Mutations in a minibinder against an Acidithiobacillus Roadblock/LAMTOR2 protein

The target is a Roadblock/LAMTOR2 domain-containing protein from Acidithiobacillus.

Target sequence: MRPLAGQGEEMDKSAACRQEARELMQRFPTVQGWALMSRDGIVMLAQLPPAVDEDLLGTLGAALISLSDRWAESRDACTTEYILLGDCRYRHLFLPAGGEGILALFLDVKGDWNSVVAASCMLAERMGQVLELA

Starting binder sequence: FEIAFGKFKSAEEFAKYLEDDFREEFPNATVKAEVLERDGRTYILVTIEENGIPLLFFFRFREAGESN

Structure prediction before any mutation:
Amino acid sequence: MRPLAGQGEEMDKSAACRQEARELMQRFPTVQGWALMSRDGIVMLAQLPPAVDEDLLGTLGAALISLSDRWAESRDACTTEYILLGDCRYRHLFLPAGGEGILALFLDVKGDWNSVVAASCMLAERMGQVLELA
Amino acid sequence: FEIAFGKFKSAEEFAKYLEDDFREEFPNATVKAEVLERDGRTYILVTIEENGIPLLFFFRFREAGESN
Repeated sequence: MRPLAGQGEEMDKSAACRQEARELMQRFPTVQGWALMSRDGIVMLAQLPPAVDEDLLGTLGAALISLSDRWAESRDACTTEYILLGDCRYRHLFLPAGGEGILALFLDVKGDWNSVVAASCMLAERMGQVLELA
Repeated sequence: FEIAFGKFKSAEEFAKYLEDDFREEFPNATVKAEVLERDGRTYILVTIEENGIPLLFFFRFREAGESN
């Protein structure tokens, strides 16, 4: 299925990020969804579980990362590695994706979220690098 | 919320500061800050639980004058 003509560069970046996320989900079945968003809370790419409000997710992720960075105040003293937020259905992992992005993951509440963290950090770093490419 | 570069000589001192600050922000929650050592790196895990909802912040600690 070919995308619209004239959108090859955006689809190439989108395809790269989606491929990386697909590989994570294949490796870790507990990952049931993901989103890549801006620091302003705009979701740019996602594969979300049913009934997820994309705008609310973006706002929440941006607020959490901003609050975490504020609590760390001096970035030379410490930096945010990730934030975990639980509810009755998911464990939500929010990770910095370079200076411009945030990666959110939806992990099954019954899964071992800690086992996914290292791979999630690597994915966030790679997506952040893609965001920095024009 | 005041954290100044060089004021904290150890991760445990900083963790205590964060724990106190988070308790003021979330007065009805259970708050705990732990120092963790992993692969030669020092981290601080702040765990907050209110009404059965967990929230965790994971920070990597760097001493004053350390690079990355």

All structures and binding outcomes here are predictions drawn from modelled interfaces, not measurements.

1. The first mutant carries I3L, in a binder loop where Ile3 has no consistent contact with the target. Relative to the starting design, the mutation is predicted to be damaging, and the mutant cannot be placed reliably on the target. The contacts do not explain why. The starting design remains the incumbent.

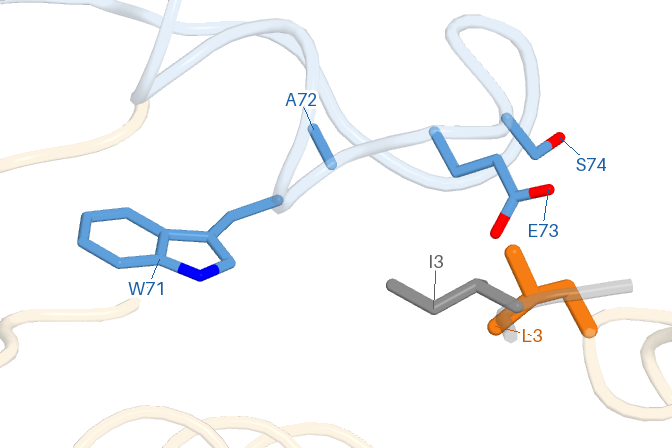
I3L overlaid on the earlier design's pose, with the old side chain in gray, the new one in orange, and target Trp71, Ala72, Glu73 and Ser74 in blue. Here and below, any dashes link polar atoms that lie close in one sampled model; only those that persist from model to model count as bonds in the text.

2. F22Y and Y43E come together. Phe22, in the binder's first helix, rests against target Trp71, while Tyr43, in its second strand, lies against target Glu81. The pair is computed to be unfavorable and is dropped. The binding mode becomes uncertain. Glu43 might repel target Glu81, or the added hydroxyl at 22 might be hard to bury, but the two effects cannot be separated.

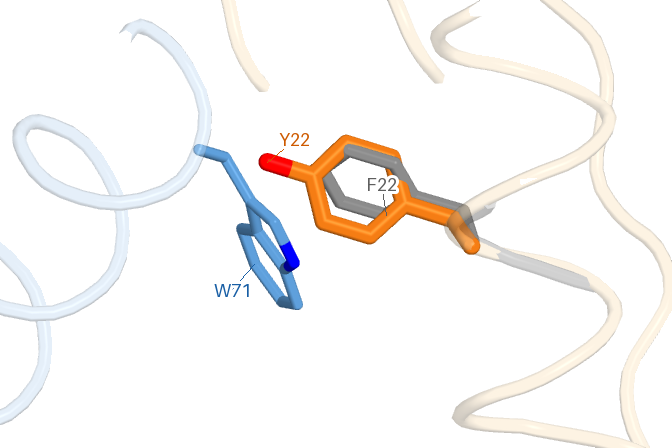
F22Y overlaid on the earlier design's pose, beside target Trp71.

3. P54V alters the binder's third strand, where Pro54 leans on target Gly86 and shares a backbone hydrogen bond with it. The mutation is predicted to boost binding, and this mutant becomes the incumbent. Val54 keeps the hydrogen bond but gives up the packing, so the benefit probably lies in conformation: a β-branched valine suits an extended strand better than proline does.

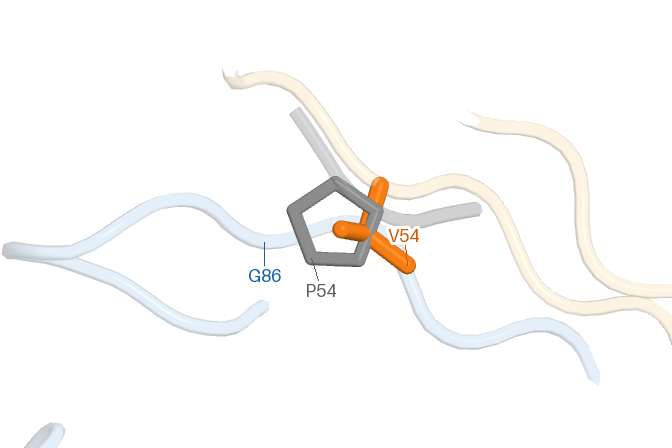
P54V and target Gly86.

4. Further along that strand, F58Y adds a hydroxyl to Phe58, which pairs its backbone with target Glu81 and Tyr82 and packs against both. The predicted effect is negative, and Phe58 stays. No dependable pose emerges, so it is only a guess that the tip of the ring lacks room or a partner for a polar group.

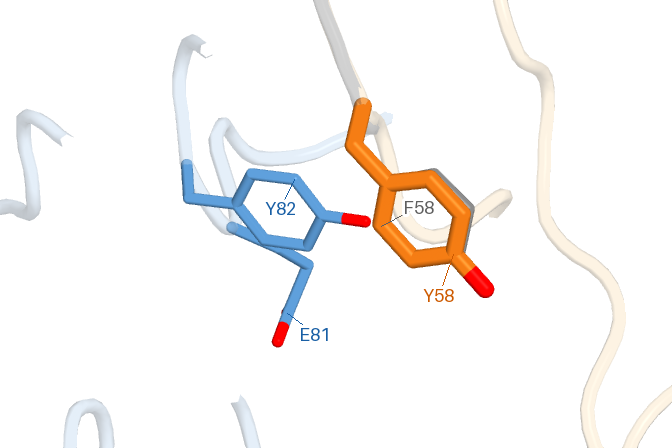
F58Y beside target Glu81 and Tyr82.

5. R62F lies in the loop after the third strand. Binder Arg62 forms a salt bridge with target Asp76, makes a backbone hydrogen bond to Ala77, and lies against Ala77 and Cys78. The mutation is predicted to destabilize the complex and is not kept. Where the mutant sits is unclear, but phenylalanine cannot supply the charge that pairs with the aspartate, a likely cost.

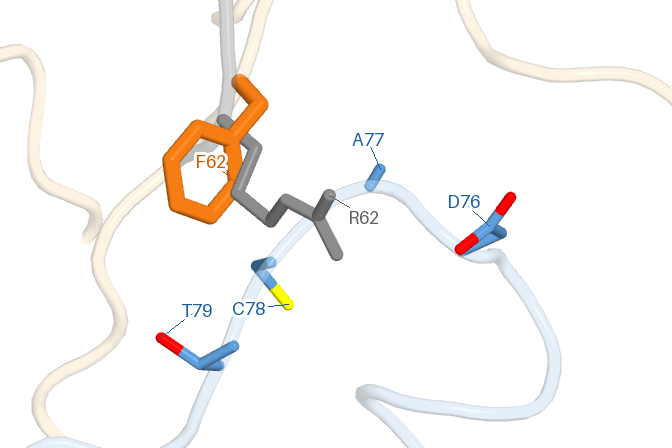
R62F with target Asp76, Ala77, Cys78 and Thr79.

6. F59S replaces a ring on the binder's third strand that packs against target Cys78. It is predicted to diminish binding sharply, so the incumbent stands. The mutant has no well-defined position on the target. Swapping a large nonpolar side chain for a small polar one probably leaves a cavity, which could unsettle the binder's own fold as well as the interface.

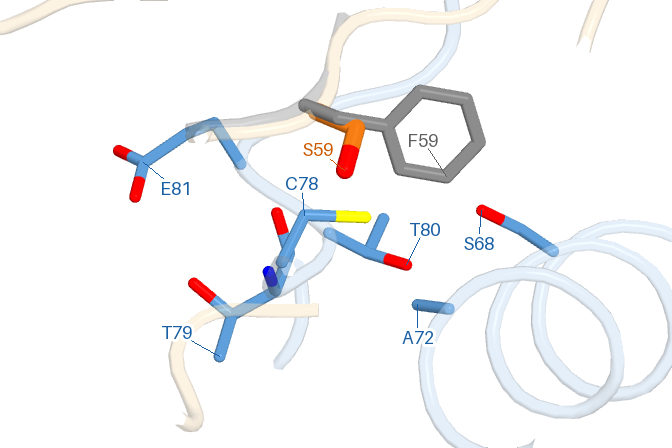
F59S overlaid on the earlier design's pose, among target residues including Ser68, Ala72 and Cys78.

7. The next mutant combines Y43R with F57N. In the incumbent, Tyr43 only grazes target Glu81, whereas Phe57 sits against target Ser68 and Ile83. The combination is computed to be strongly unfavorable and is set aside. It yields no trustworthy pose. Losing the nonpolar contact of Phe57 is a plausible cause, although Arg43 may contribute.

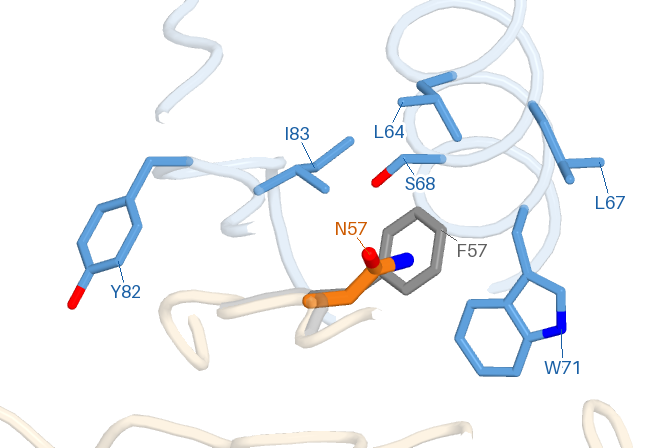
F57N with target Leu64, Leu67, Ser68, Trp71, Tyr82 and Ile83.

8. In the binder's first helix, F14L changes a residue that touches target Arg75, Ala77 and Cys78. This is predicted to be advantageous, and Leu14 joins Val54 in the incumbent. The leucine still meets Ala77 and Cys78 but no longer Arg75, and binder Phe8 now reaches target Ala77. A smaller side chain that is still hydrophobic may let its neighbors settle closer around this target loop.

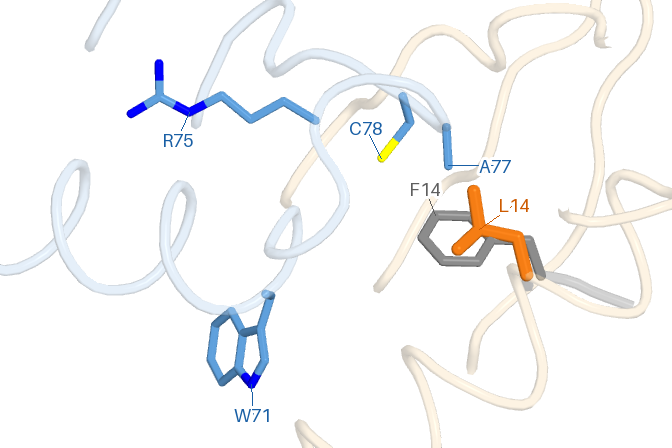
F14L with target Trp71, Arg75, Ala77 and Cys78.

9. E25L falls in the same helix, where Glu25 makes a salt bridge with target Arg70 and lies against target Trp71. The predicted effect is positive, and the mutation is carried forward. Leu25 loses the salt bridge and keeps the tryptophan contact. An exposed ion pair is often worth little, and leucine probably offers the indole a better nonpolar surface while suiting the helix.

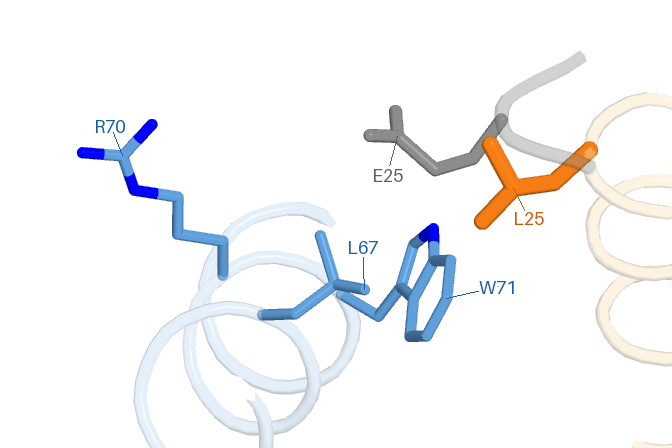
E25L beside target Leu67, Arg70 and Trp71.

10. F5G and F61V remove two aromatic rings from the binder. Phe5, in a loop, has no persistent target contact in the incumbent, and Phe61, on the third strand, just brushes target Ala77 and Cys78. Together they are predicted to stabilize the complex, and both enter the incumbent. Val61 keeps the same light touch, and Gly5 skims target Arg75 and Asp76. Binder Ile3 gains packing against target Ala77 and binder Arg62 a hydrogen bond to the Asp76 backbone, while Leu14 loses target Cys78. Less bulk may allow a better fit around the target loop, but neither mutation can be credited alone.

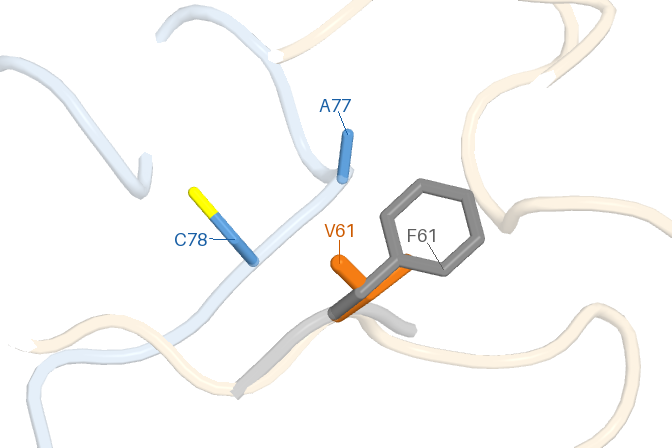
F61V with target Ala77 and Cys78.

11. L56H and F57R change adjacent residues in the third strand. Leu56 pairs its backbone with target Leu84 and packs against Leu84 and Trp113, and Phe57 contacts target Ser68 and Ile83. The pair is predicted to be severely damaging, and the incumbent is unchanged. No convincing binding mode is found. Putting a polar ring and a charge against largely nonpolar surfaces probably costs hydration with little in return.

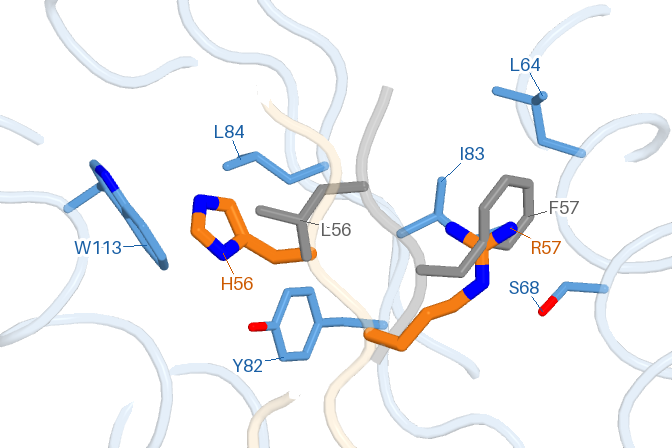
L56H and F57R with target Leu64, Ser68, Tyr82, Ile83, Leu84 and Trp113.

12. K7R is paired with L14S. Lys7, in a binder loop, makes glancing contact with target Ser74 and Arg75, and Leu14 rests on target Ala77. The mutant is computed to be unfavorable and goes no further. Neither new side chain holds a target contact. Binder Phe59 gains target Ser68, but Ile3 and Phe8 both leave target Ala77, and Arg62 loses its hydrogen bond to the target's Asp76 backbone. Serine may be too small and polar to support this cluster, though Arg7 could share the blame.

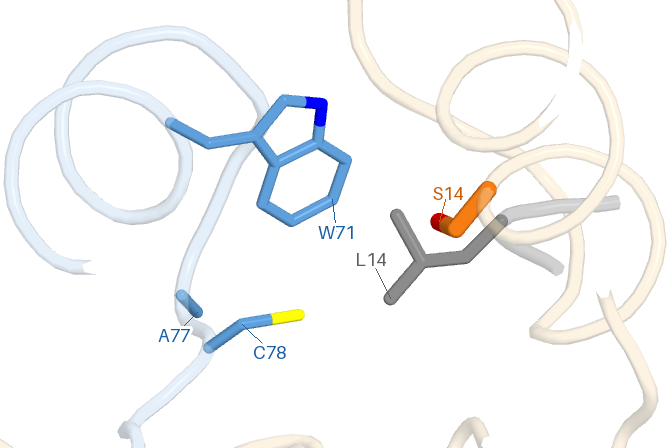
L14S with target Trp71, Ala77 and Cys78.

13. L18D puts an acid in the binder's first helix, where Leu18 packs against target Trp71. The mutation is predicted to diminish binding, so Leu18 is retained. Asp18 trades the tryptophan contact for a salt bridge with target Arg75. Binder Leu14 moves from target Ala77 to Arg75, Phe8 also loses Ala77, and Phe59 picks up target Ser68 and Ala72. The ion pair apparently does not repay the lost hydrophobic contact and the cost of partly burying a carboxylate.

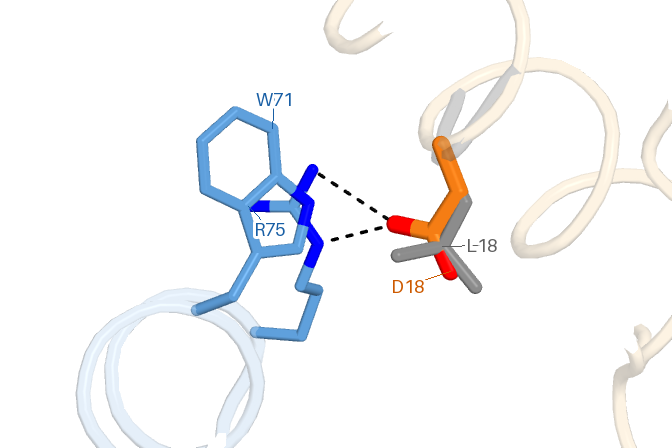
L18D beside target Trp71 and Arg75.

14. L55S and F57H both lie on the third strand, where Leu55 contacts target Leu64 and Leu85, and Phe57 contacts target Ser68 and Ile83. The predicted effect is strongly negative, and neither is kept. Ser55 merely grazes target Leu84, while His57 stays on Ile83 and hydrogen-bonds to Ser68. Along the strand, Val54 loses its backbone bond to target Gly86, and Leu56 and Phe58 lose their packing against target Trp113 and Glu81, respectively. New hydrogen bonds run from binder Arg38 to target Asn114 and from Tyr43 to target Glu81, and Leu14 regains target Cys78. These mostly polar gains seem a poor substitute for a well-packed strand.

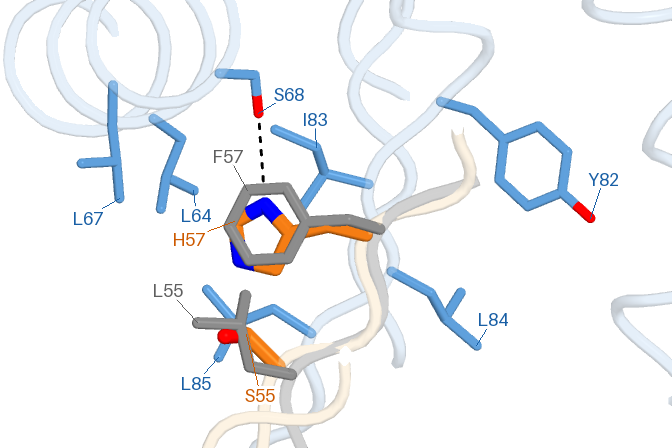
L55S and F57H among target residues including Leu64, Ser68, Ile83, Leu84 and Leu85.

15. L56P comes with F58V. Both original residues pair with the target's backbone, Leu56 at Leu84 and Phe58 at Glu81 and Tyr82, and both pack against those partners, with Leu56 also reaching target Trp113. The mutations are predicted to destabilize the complex greatly, leaving the incumbent in place. The mutant's pose is unresolved. Proline has no amide hydrogen for strand pairing, and valine covers less surface than phenylalanine, so either or both could be responsible.

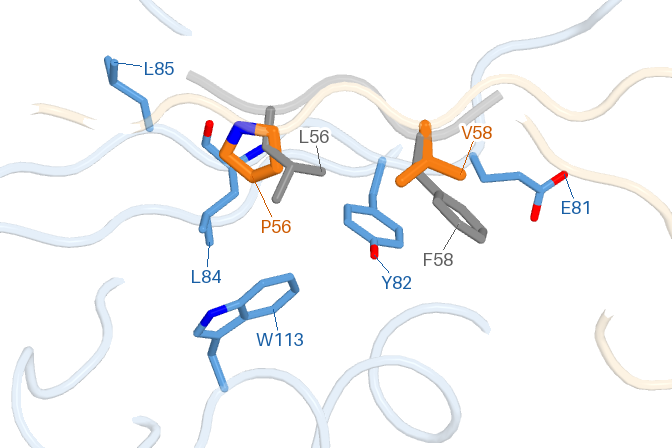
L56P and F58V overlaid on the earlier design's pose, with target Glu81, Tyr82, Leu84, Leu85 and Trp113.

16. G52R sits in the binder loop before the third strand, where Gly52 lightly touches target Gly86, Asp87 and Cys88. It is predicted to be damaging, and the glycine stays. Arg52 only brushes Gly86 and Asp87 and forms no salt bridge, although binder Ile53 now meets target Asp87 and Phe59 meets target Ala72. The contacts offer little explanation; the turn may need backbone angles that come most easily to glycine.

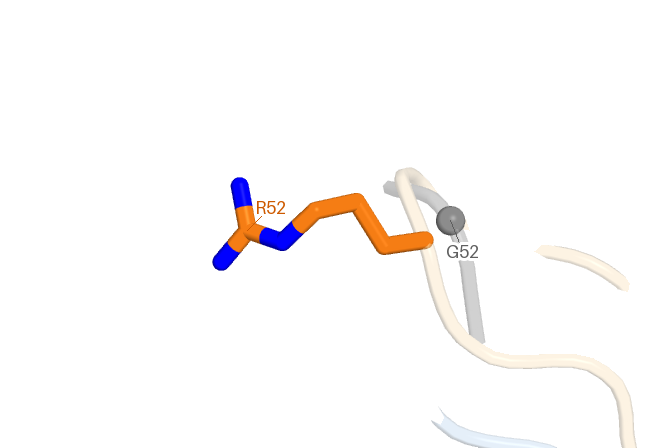
G52R, with no target residue near enough to be drawn.

17. L55Y places an aromatic side chain where binder Leu55 nestles against target Leu64 and Leu85. The mutation is computed to be highly unfavorable and is discarded. Tyr55 keeps Leu85 but not Leu64. Binder Val54 loses its backbone bond to target Gly86 and Leu18 comes off target Trp71, while Phe59 gains target Ala72 and Thr79. The site seems to fit leucine closely, and a longer, polar-tipped ring may pry this end of the strand away.

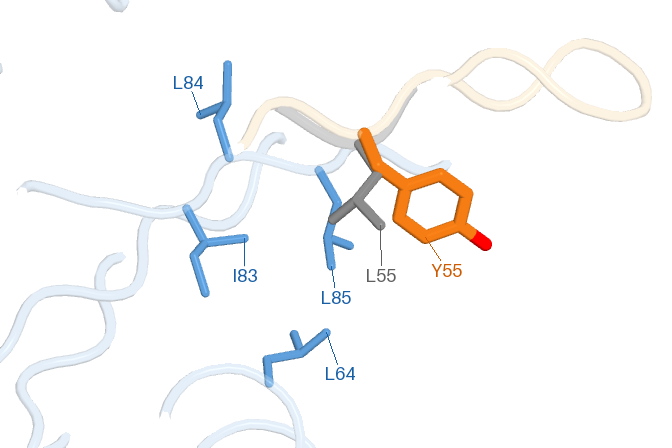
L55Y with target Leu64, Ile83, Leu84 and Leu85.

18. V54D changes the binder valine whose backbone hydrogen-bonds to target Gly86. The predicted effect is negative, so Val54 remains. Asp54 makes the same bond, and the contacts therefore do not account for the difference. Aspartate, like proline, is a poor strand former, which would fit valine ranking above both.

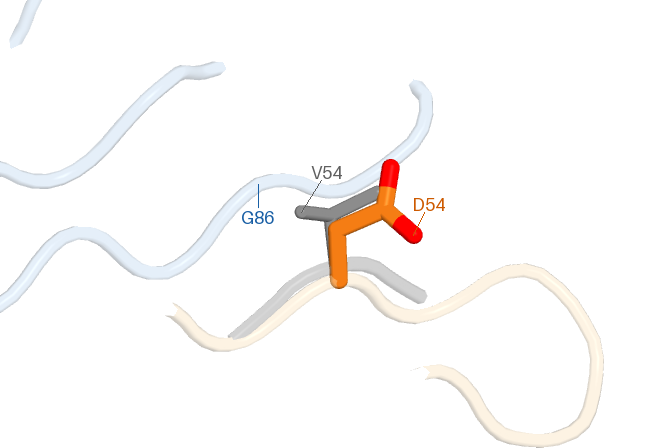
V54D and target Gly86.

19. D21L alters the binder's first helix, where Asp21 both hydrogen-bonds to and packs against target Trp71 and forms a salt bridge with target Arg75. The mutation is predicted to be tolerated, with essentially no change, and the incumbent keeps Asp21. Leu21 retains only the packing against Trp71. Binder Leu14 gains target Cys78, while Leu18 loses the tryptophan. Nonpolar contact from the leucine may roughly offset the lost polar interactions.

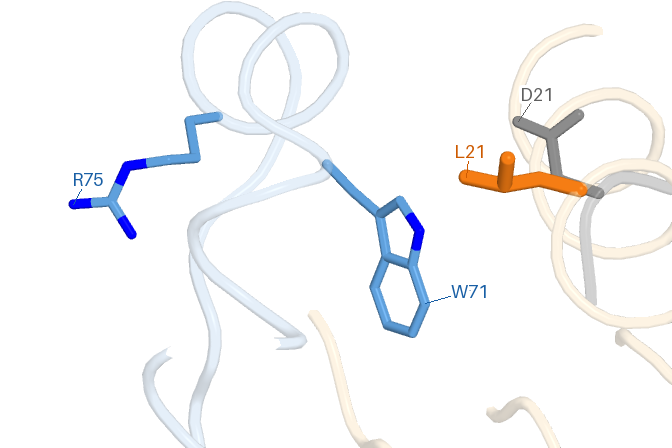
D21L beside target Trp71 and Arg75.

The best design of the series is mutant 10, which carries F5G, F14L, E25L, P54V and F61V. It is predicted to bind far better than the starting design, and its interface is modelled with confidence.

Final binder sequence: FEIAGGKFKSAEELAKYLEDDFRELFPNATVKAEVLERDGRTYILVTIEENGIVLLFFFRVREAGESN

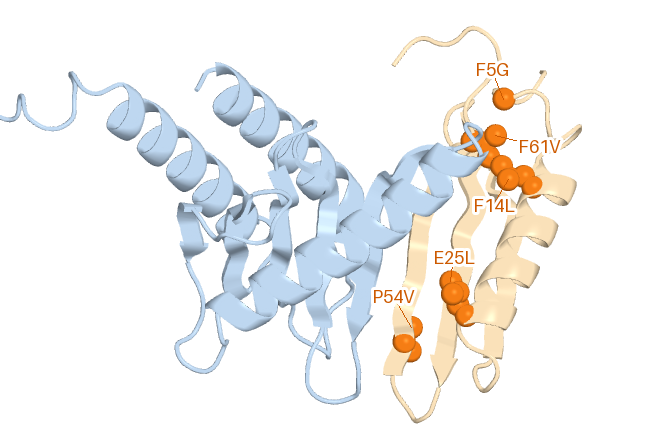
The whole final complex, with the target in pale blue, the binder in pale orange, and the side chains that differ from the start as orange spheres.

Against this target, the predictions favor a binder strand, here residues 54 to 60, that pairs its backbone with the target's stretch from Thr79 to Gly86 and presents well-fitted hydrophobic side chains. Binder Leu55 meets target Leu64 and Leu85, Leu56 meets target Leu84 and Trp113, Phe57 meets target Ser68 and Ile83, Phe58 meets target Glu81 and Tyr82, and Phe59 meets target Cys78. Single mutations support Leu55, Phe58, Phe59 and a strand-friendly valine at 54, whereas the case for Leu56 and Phe57 rests on double mutants. At the far end, binder Arg60 and Arg62 form salt bridges with target Glu81 and Asp76, respectively, though only Arg62 is tested by mutation.

Beside the strand, the predictions favor medium-sized nonpolar residues facing target Trp71 and Ala77. Leucine is preferred at binder positions 14, 18 and 25, although the tryptophan contact of Leu25 does not persist in the final model. Binder Ile3 and Phe8 help cover target Ala77, Tyr17 hydrogen-bonds to target Arg75, and position 21 accepts aspartate or leucine. Smaller residues at 5 and 61 are favored as a pair.

The predictions argue against polar, charged or proline substitutions in the hydrophobic stretch of the pairing strand, tyrosine at 55 or 58, and arginine in place of Gly52. They also disfavor giving up snug nonpolar packing for a new hydrogen bond or salt bridge.